The target is the mannosyl-D-glycerate transport/metabolism system repressor MngR from Micromonospora.

Target sequence: MHRRKPLYEHVVDDITASIRVGTLKPGDKLPSIAQLVEQYGISHTMIKFALRILGERGLIETHQGKGSYVAERPQ

Starting nanobody binder, numbered sequentially along the chain: EVQLVESGGGVVQPGGSLRLSCAASGFTDNNYEMYWYRQAAGIERELIASIDSRGEANYVDSVKGRFTISRDNSENTMYLQMNSLRAEDTGLYYCAAVDEDSDGVGLGEDLYWGQGTLVTVSS

Backbone model:
Amino acid sequence: MHRRKPLYEHVVDDITASIRVGTLKPGDKLPSIAQLVEQYGISHTMIKFALRILGERGLIETHQGKGSYVAERPQ
Amino acid sequence: EVQLVESGGGVVQPGGSLRLSCAASGFTDNNYEMYWYRQAAGIERELIASIDSRGEANYVDSVKGRFTISRDNSENTMYLQMNSLRAEDTGLYYCAAVDEDSDGVGLGEDLYWGQGTLVTVSS
């Protein structure tokens, strides 16, 4: 039996995996919120929710007006 | 200046319900997003729900189906209806907000914060 996965979790999982395998490196800039909306086909609010979860986990850092970046010490 | 004031916390029994409110002031329009966070003793503050200016809501799994976030733009107030409360829901509940035009989604640096309202679920 499959549980439906919220769409924001797809973004969280994808970015987490990219950091863990090294595709996204510490200090790398993530795509903008607008770019992530286009890429995933979901709302700005869902993207922001995903990014806040990633930030709460210490995987990214966000700077107002500059965007979101992979944390220098992920995990 | 922007201010957020939470209310509605209290002591309830397991299985009970509680409704939290967050009154916002100081925003010039309704283009802001609002969030509920909670913090149990000894645990980091966690994001549990969000709602944008159009009413689109998102929830973490631990509260999905039990909590409902809503907002009344005419009153500049956000609500959290908490049903089927469990002991693990005990904690200090914070509302937070950010301007929708902002790319700021960091760990609270870009958020306006309330002072919190305490919810205790105990038998």

All structures and binding outcomes here are computed, and would need experiments to confirm them.

The starting binder has no reliable pose, so the contacts of its E33 in CDR1 and G106 in CDR3 are unknown. If we swap in E33A and G106S, does its predicted hold on the target change?

Prediction: Yes, it loses hold. No dependable pose emerges to explain why, and the starting design remains the running best.

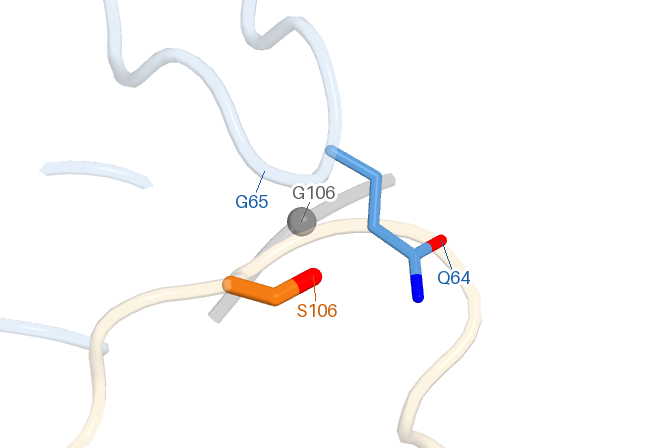
G106S near target Q64 and G65, with the old binder laid onto the new pose (old side chain gray, new one orange, target residues blue). Only one of the repeated predictions is pictured each time, with dashes for its possible hydrogen bonds; only those that persist from model to model count as bonds in the text.

Binder D52 and Y59 in CDR2, like G106, have no assignable contacts. True or false: D52L, Y59G and G106N together change predicted binding very little?

Prediction: False; binding deteriorates. The pose stays uncertain, and no single substitution can be blamed.

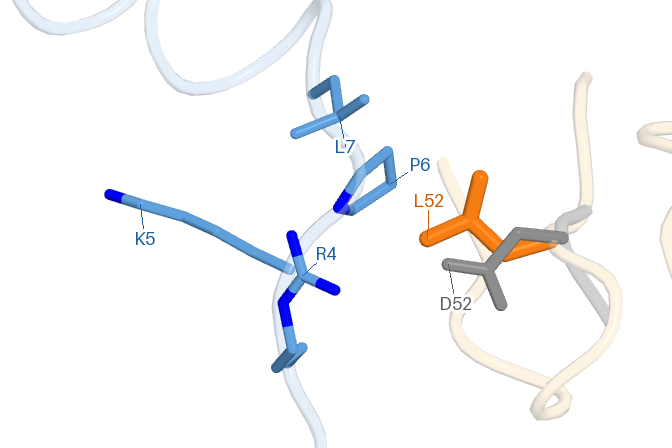
D52L near target R4, K5, P6 and L7, with the old binder overlaid on the new pose.

The partners of binder S50 and N58, also in CDR2, are equally unknown. Do S50D and N58G impair modelled binding?

Prediction: Yes, binding is impaired. The pair adds negative charge and backbone flexibility, but without a trustworthy pose the cause stays open.

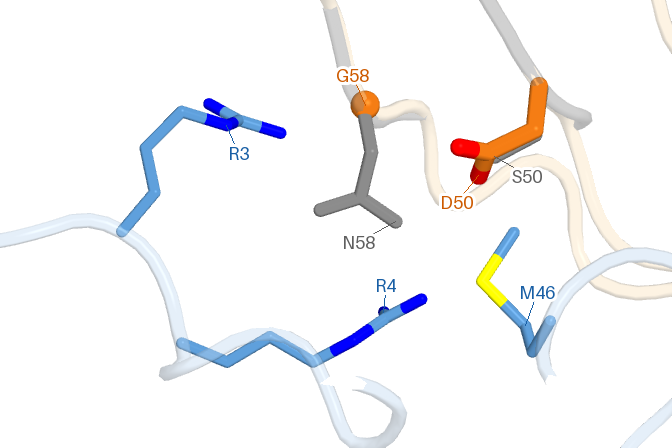
S50D and N58G with target R3, R4 and M46, the old binder overlaid on the new pose.

Binder Y35 is a CDR1 aromatic with no established contact. Is Y35S expected to enhance binding?

Prediction: No, it reduces binding. The pose is unresolved, but this lone substitution suggests that the tyrosine's ring or reach matters, since serine also carries a hydroxyl.

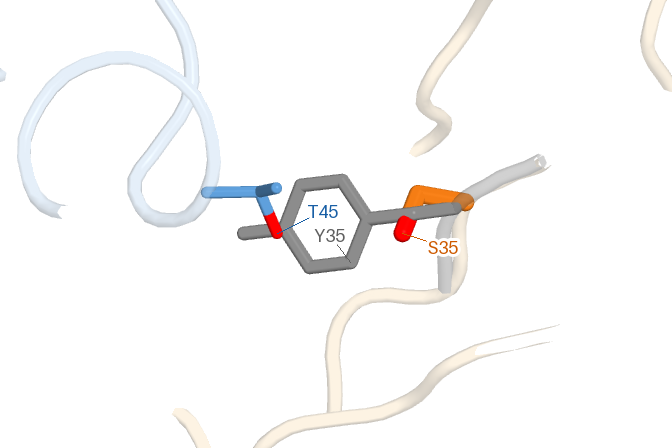
Y35S near target T45, with the old binder overlaid on the new pose.

Binder Y59 in CDR2 and D103 and L111 in CDR3 cannot be placed against the target. Can Y59F, D103Y and L111G be regarded as beneficial for predicted engagement?

Prediction: No, together they are detrimental. The model is too uncertain to say why, and the starting design stands.

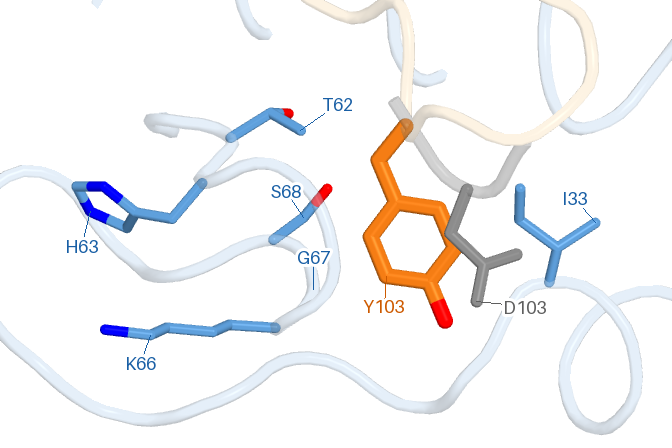
D103Y with target I33, T62, H63, K66, G67 and S68.

Now consider binder L111 alone, its contacts unknown. If we swap in L111F, does the predicted hold differ?

Prediction: Yes, it holds on better. A credible pose appears, with F111 against target R52. A flat ring can stack on arginine's charged group, which may explain the gain. L111F is carried forward.

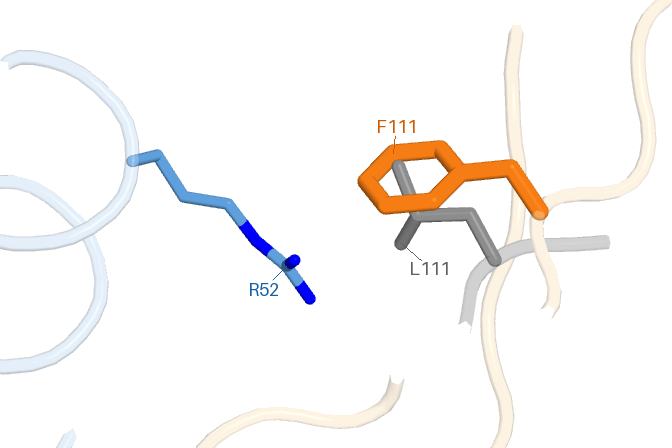
L111F beside target R52.

Binder N58 rests against target M46 and F49. In CDR3, V98 grazes target R52, while D101 skims target K48, Q64 and G65. True or false: N58I, V98D and D101Y change predicted binding very little?

Prediction: False; binding improves, and all three join the running best. I58 nestles among target Y8, T45, M46 and F49, D98 forms salt bridges with target K48 and R52, and Y101 just reaches target H44. The pose shifts, bringing binder V105 onto target L51 and lifting binder L107 off K48 and R52. Matching a largely hydrophobic patch and a basic one probably helps, though neither effect is isolated.

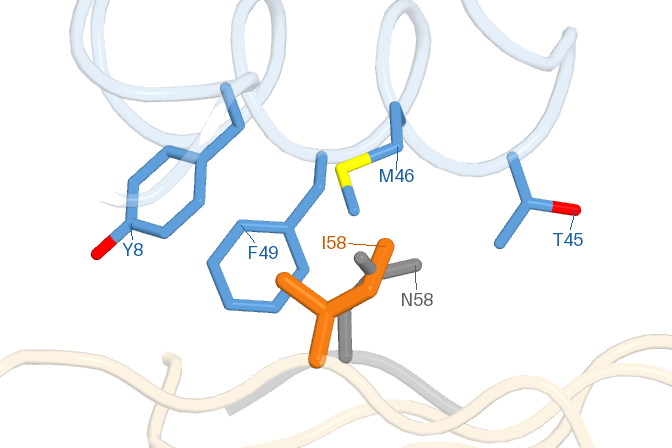
N58I among target Y8, T45, M46 and F49.

Binder G104 in CDR3 only brushes target I33, K48 and T62. Does G104T impair modelled binding?

Prediction: No, it improves binding and is kept. T104 meets target G65, binder G106 gains a backbone hydrogen bond to target R52, and binder L107 settles on target G55. Threonine may steady the loop in a useful shape.

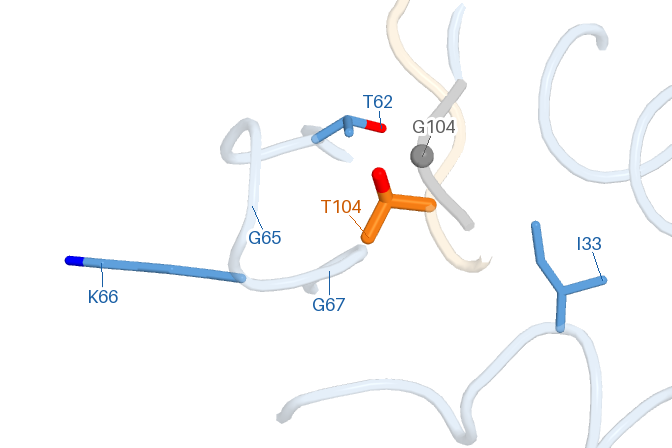
G104T with target I33, T62, G65, K66 and G67.

Binder D52 hydrogen-bonds to target T45. In CDR3, V105 lies against target K48, L51 and R52 with a backbone hydrogen bond to T62, and binder D110 grazes R52. Do D52I, V105T and D110A enhance predicted binding?

Prediction: No, they reduce it. I52 touches target T45 without the hydrogen bond, T105 merely skims target G65, and A110 has no lasting contact. Losing the polar bond and valine's packing plausibly outweighs the contacts gained elsewhere.

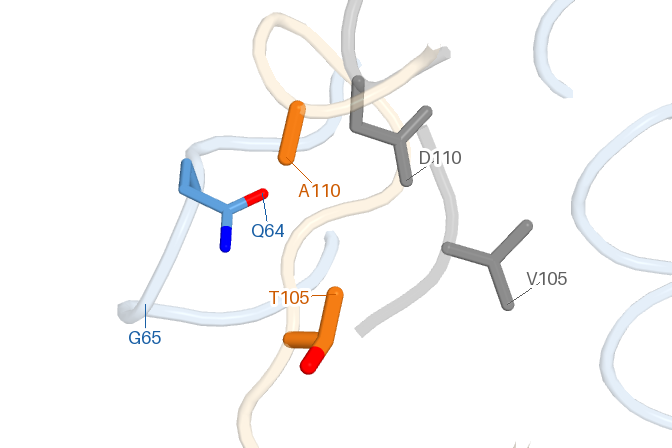
V105T and D110A with target Q64 and G65, the old binder overlaid on the new pose.

Binder G106 makes a backbone hydrogen bond to target R52. Can G106S alone be regarded as beneficial for predicted engagement?

Prediction: No, it is strongly detrimental. The bond survives and binder L107 gains contact with R52, so contacts do not explain the loss. The loop may need a backbone shape that glycine adopts most easily.

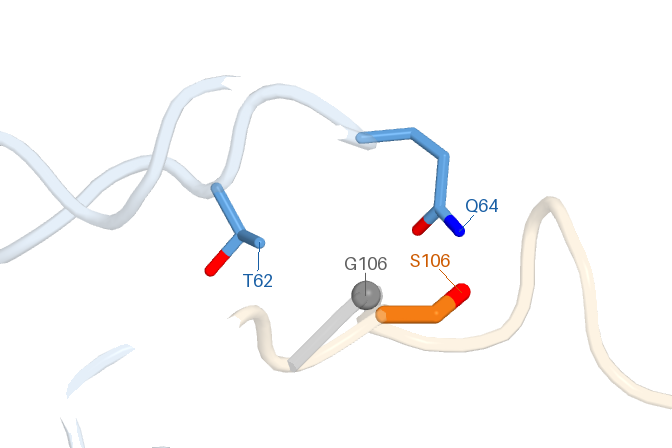
G106S near target T62 and Q64.

Binder I58 sits against target Y8, T45, M46 and F49. If we swap in I58M, does the modelled hold change?

Prediction: Yes, it loses much of its hold, and the pose becomes unreliable. Methionine is hydrophobic too, so isoleucine's compact, branched shape seems to matter.

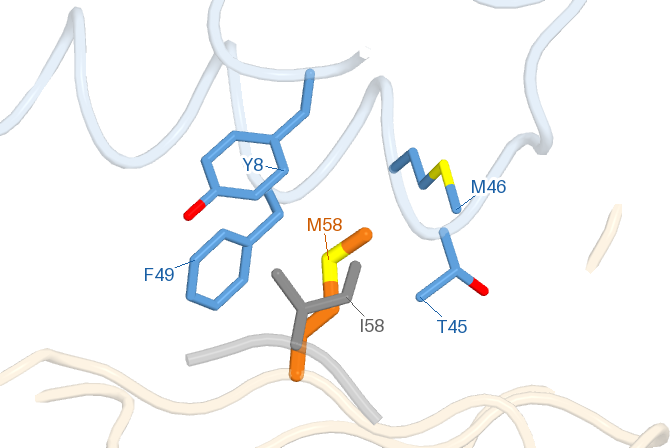
I58M with target Y8, T45, M46 and F49.

Binder E33 hydrogen-bonds to target T45 and forms a salt bridge with target K48, while binder L107 touches target G55. True or false: E33I and L107F change predicted binding very little?

Prediction: False; binding improves, and both are kept. I33 presses against target T45 and K48, while F107 only grazes target R52. Binder S102 gains a hydrogen bond to K48, and V105 replaces G106 as the backbone partner of R52. With binder D98 available to pair with K48, nonpolar packing may serve better at position 33, though either substitution could be responsible.

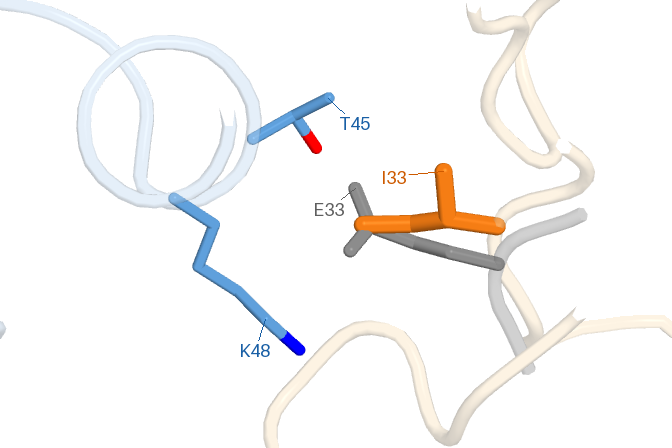
E33I beside target T45 and K48.

In this running best, binder I58 still contacts target Y8, T45, M46 and F49. Does I58R impair computed binding?

Prediction: Yes, binding is severely impaired, and no convincing pose remains. A long, charged side chain is probably a poor match for this largely nonpolar patch.

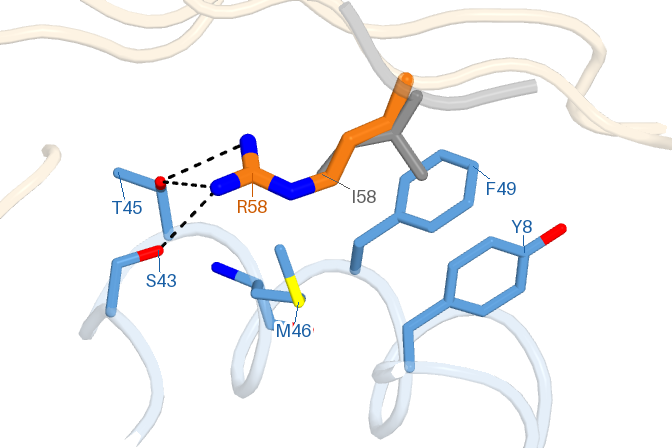
I58R with target Y8, S43, T45, M46 and F49.

Binder S50 lies against target F49. Is S50L expected to enhance binding?

Prediction: No, it reduces binding sharply. L50 still touches F49, so the contacts offer no explanation. There may be room here only for a small side chain.

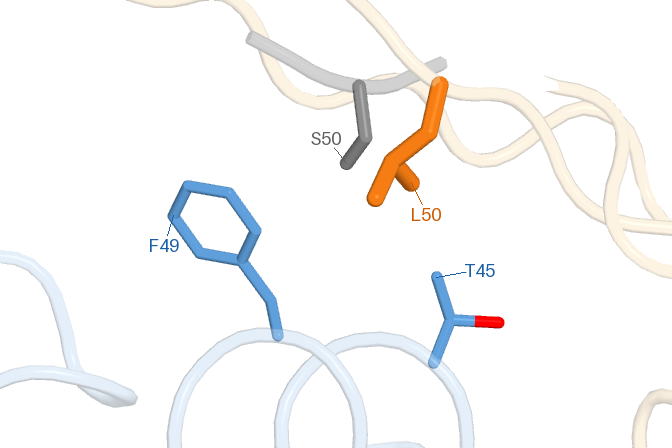
S50L near target T45 and F49.

Binder I58 covers target Y8, T45, M46 and F49, binder Y101 brushes target H44, and binder T104 now lightly touches target I33, K48, R52, T62 and Q64. Can I58N, Y101D and T104V be regarded as beneficial for predicted engagement?

Prediction: No, they are detrimental. N58 keeps only target Y8 and F49, D101 still brushes target H44, and V104 meets target Q64. Binder S102 also loses its bond to target K48. Thinner packing at position 58 is a plausible cause, but not an isolated one.

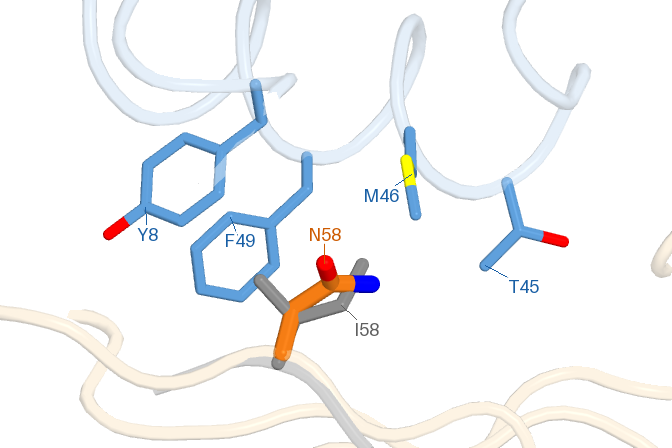
I58N with target Y8, T45, M46 and F49.

Binder M34 in CDR1 makes no persistent contact, and G106 now just skims target R52 and T62. If we swap in M34L and G106S, does the predicted hold differ?

Prediction: Yes, it loses hold. L34 stays off the target, S106 grazes target R52 and Q64, and binder V105 loses its backbone bond to R52. This fits a preference for glycine at 106, although M34L may contribute.

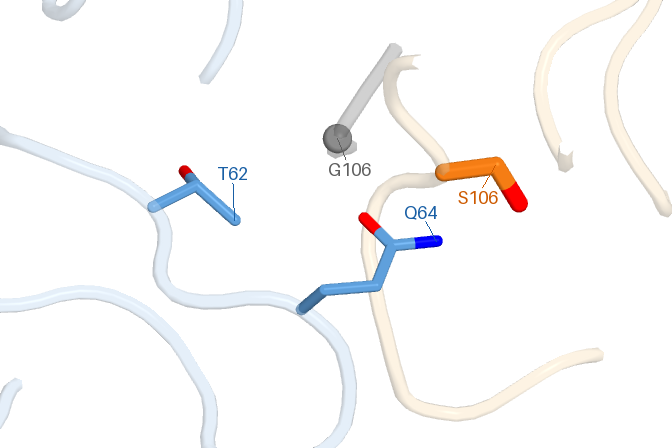
G106S beside target T62 and Q64.

Binder E56 in CDR2 hydrogen-bonds to target S43 and leans on target M46, while S102 in CDR3 bonds to target K48. Do E56S and S102V impair modelled binding?

Prediction: Yes, greatly. S56 loses steady contact, V102 only skims target H44 and K48, and binder D52 loses its bond to target T45. Serine is probably too short at 56, and valine lacks the hydroxyl of S102.

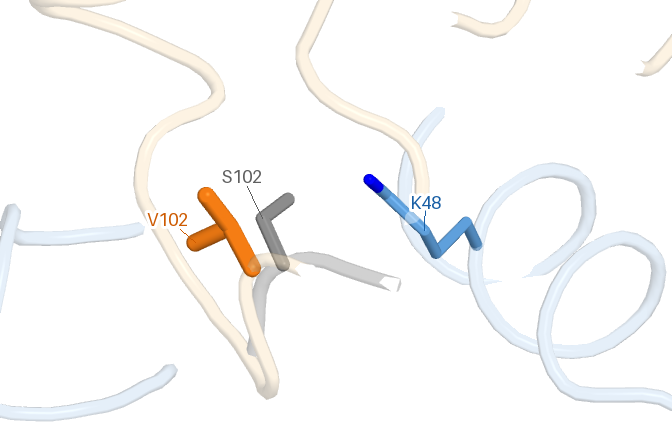
S102V near target K48.

The best design overall carries E33I, N58I, V98D, D101Y, G104T, L107F and L111F. It is predicted to bind far better than the start, with moderate confidence in its interface.

Final sequence: EVQLVESGGGVVQPGGSLRLSCAASGFTDNNYIMYWYRQAAGIERELIASIDSRGEAIYVDSVKGRFTISRDNSENTMYLQMNSLRAEDTGLYYCAADDEYSDTVGFGEDFYWGQGTLVTVSS

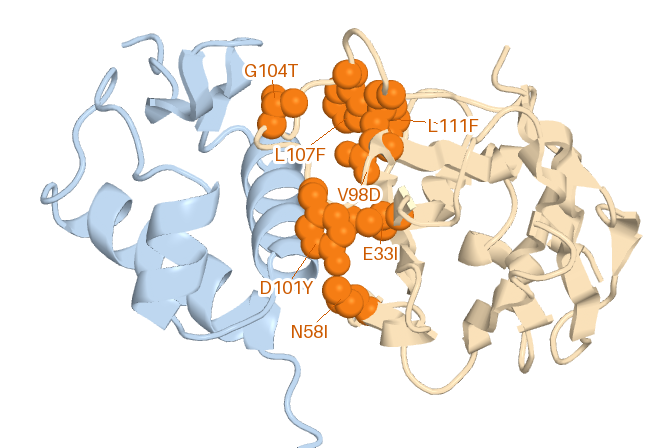
The final complex, with the target pale blue, the binder pale orange and side chains that differ from the start as orange spheres.

The predictions favor a binder that serves two neighbouring target surfaces. The patch of target Y8, T45, M46 and F49 suits a branched hydrophobic isoleucine at binder position 58, beside a small serine at 50. Target K48 and R52 suit an aspartate at binder position 98, surrounded by nonpolar I33 and V105 and aromatic Y35 and F111. Binder D52, E56 and S102 add hydrogen bonds to target T45, S43 and K48, respectively, and CDR3 fares best with threonine at 104 and glycine at 106. Single substitutions support the choices at 35, 50, 58, 104, 106 and 111, while the rest are inferred from combined changes.

The predictions disfavor long or polar side chains at binder position 58, bulk at 50, replacing G106, removing the ring at 35, and giving up the hydrogen bonds at 52, 56 and 102.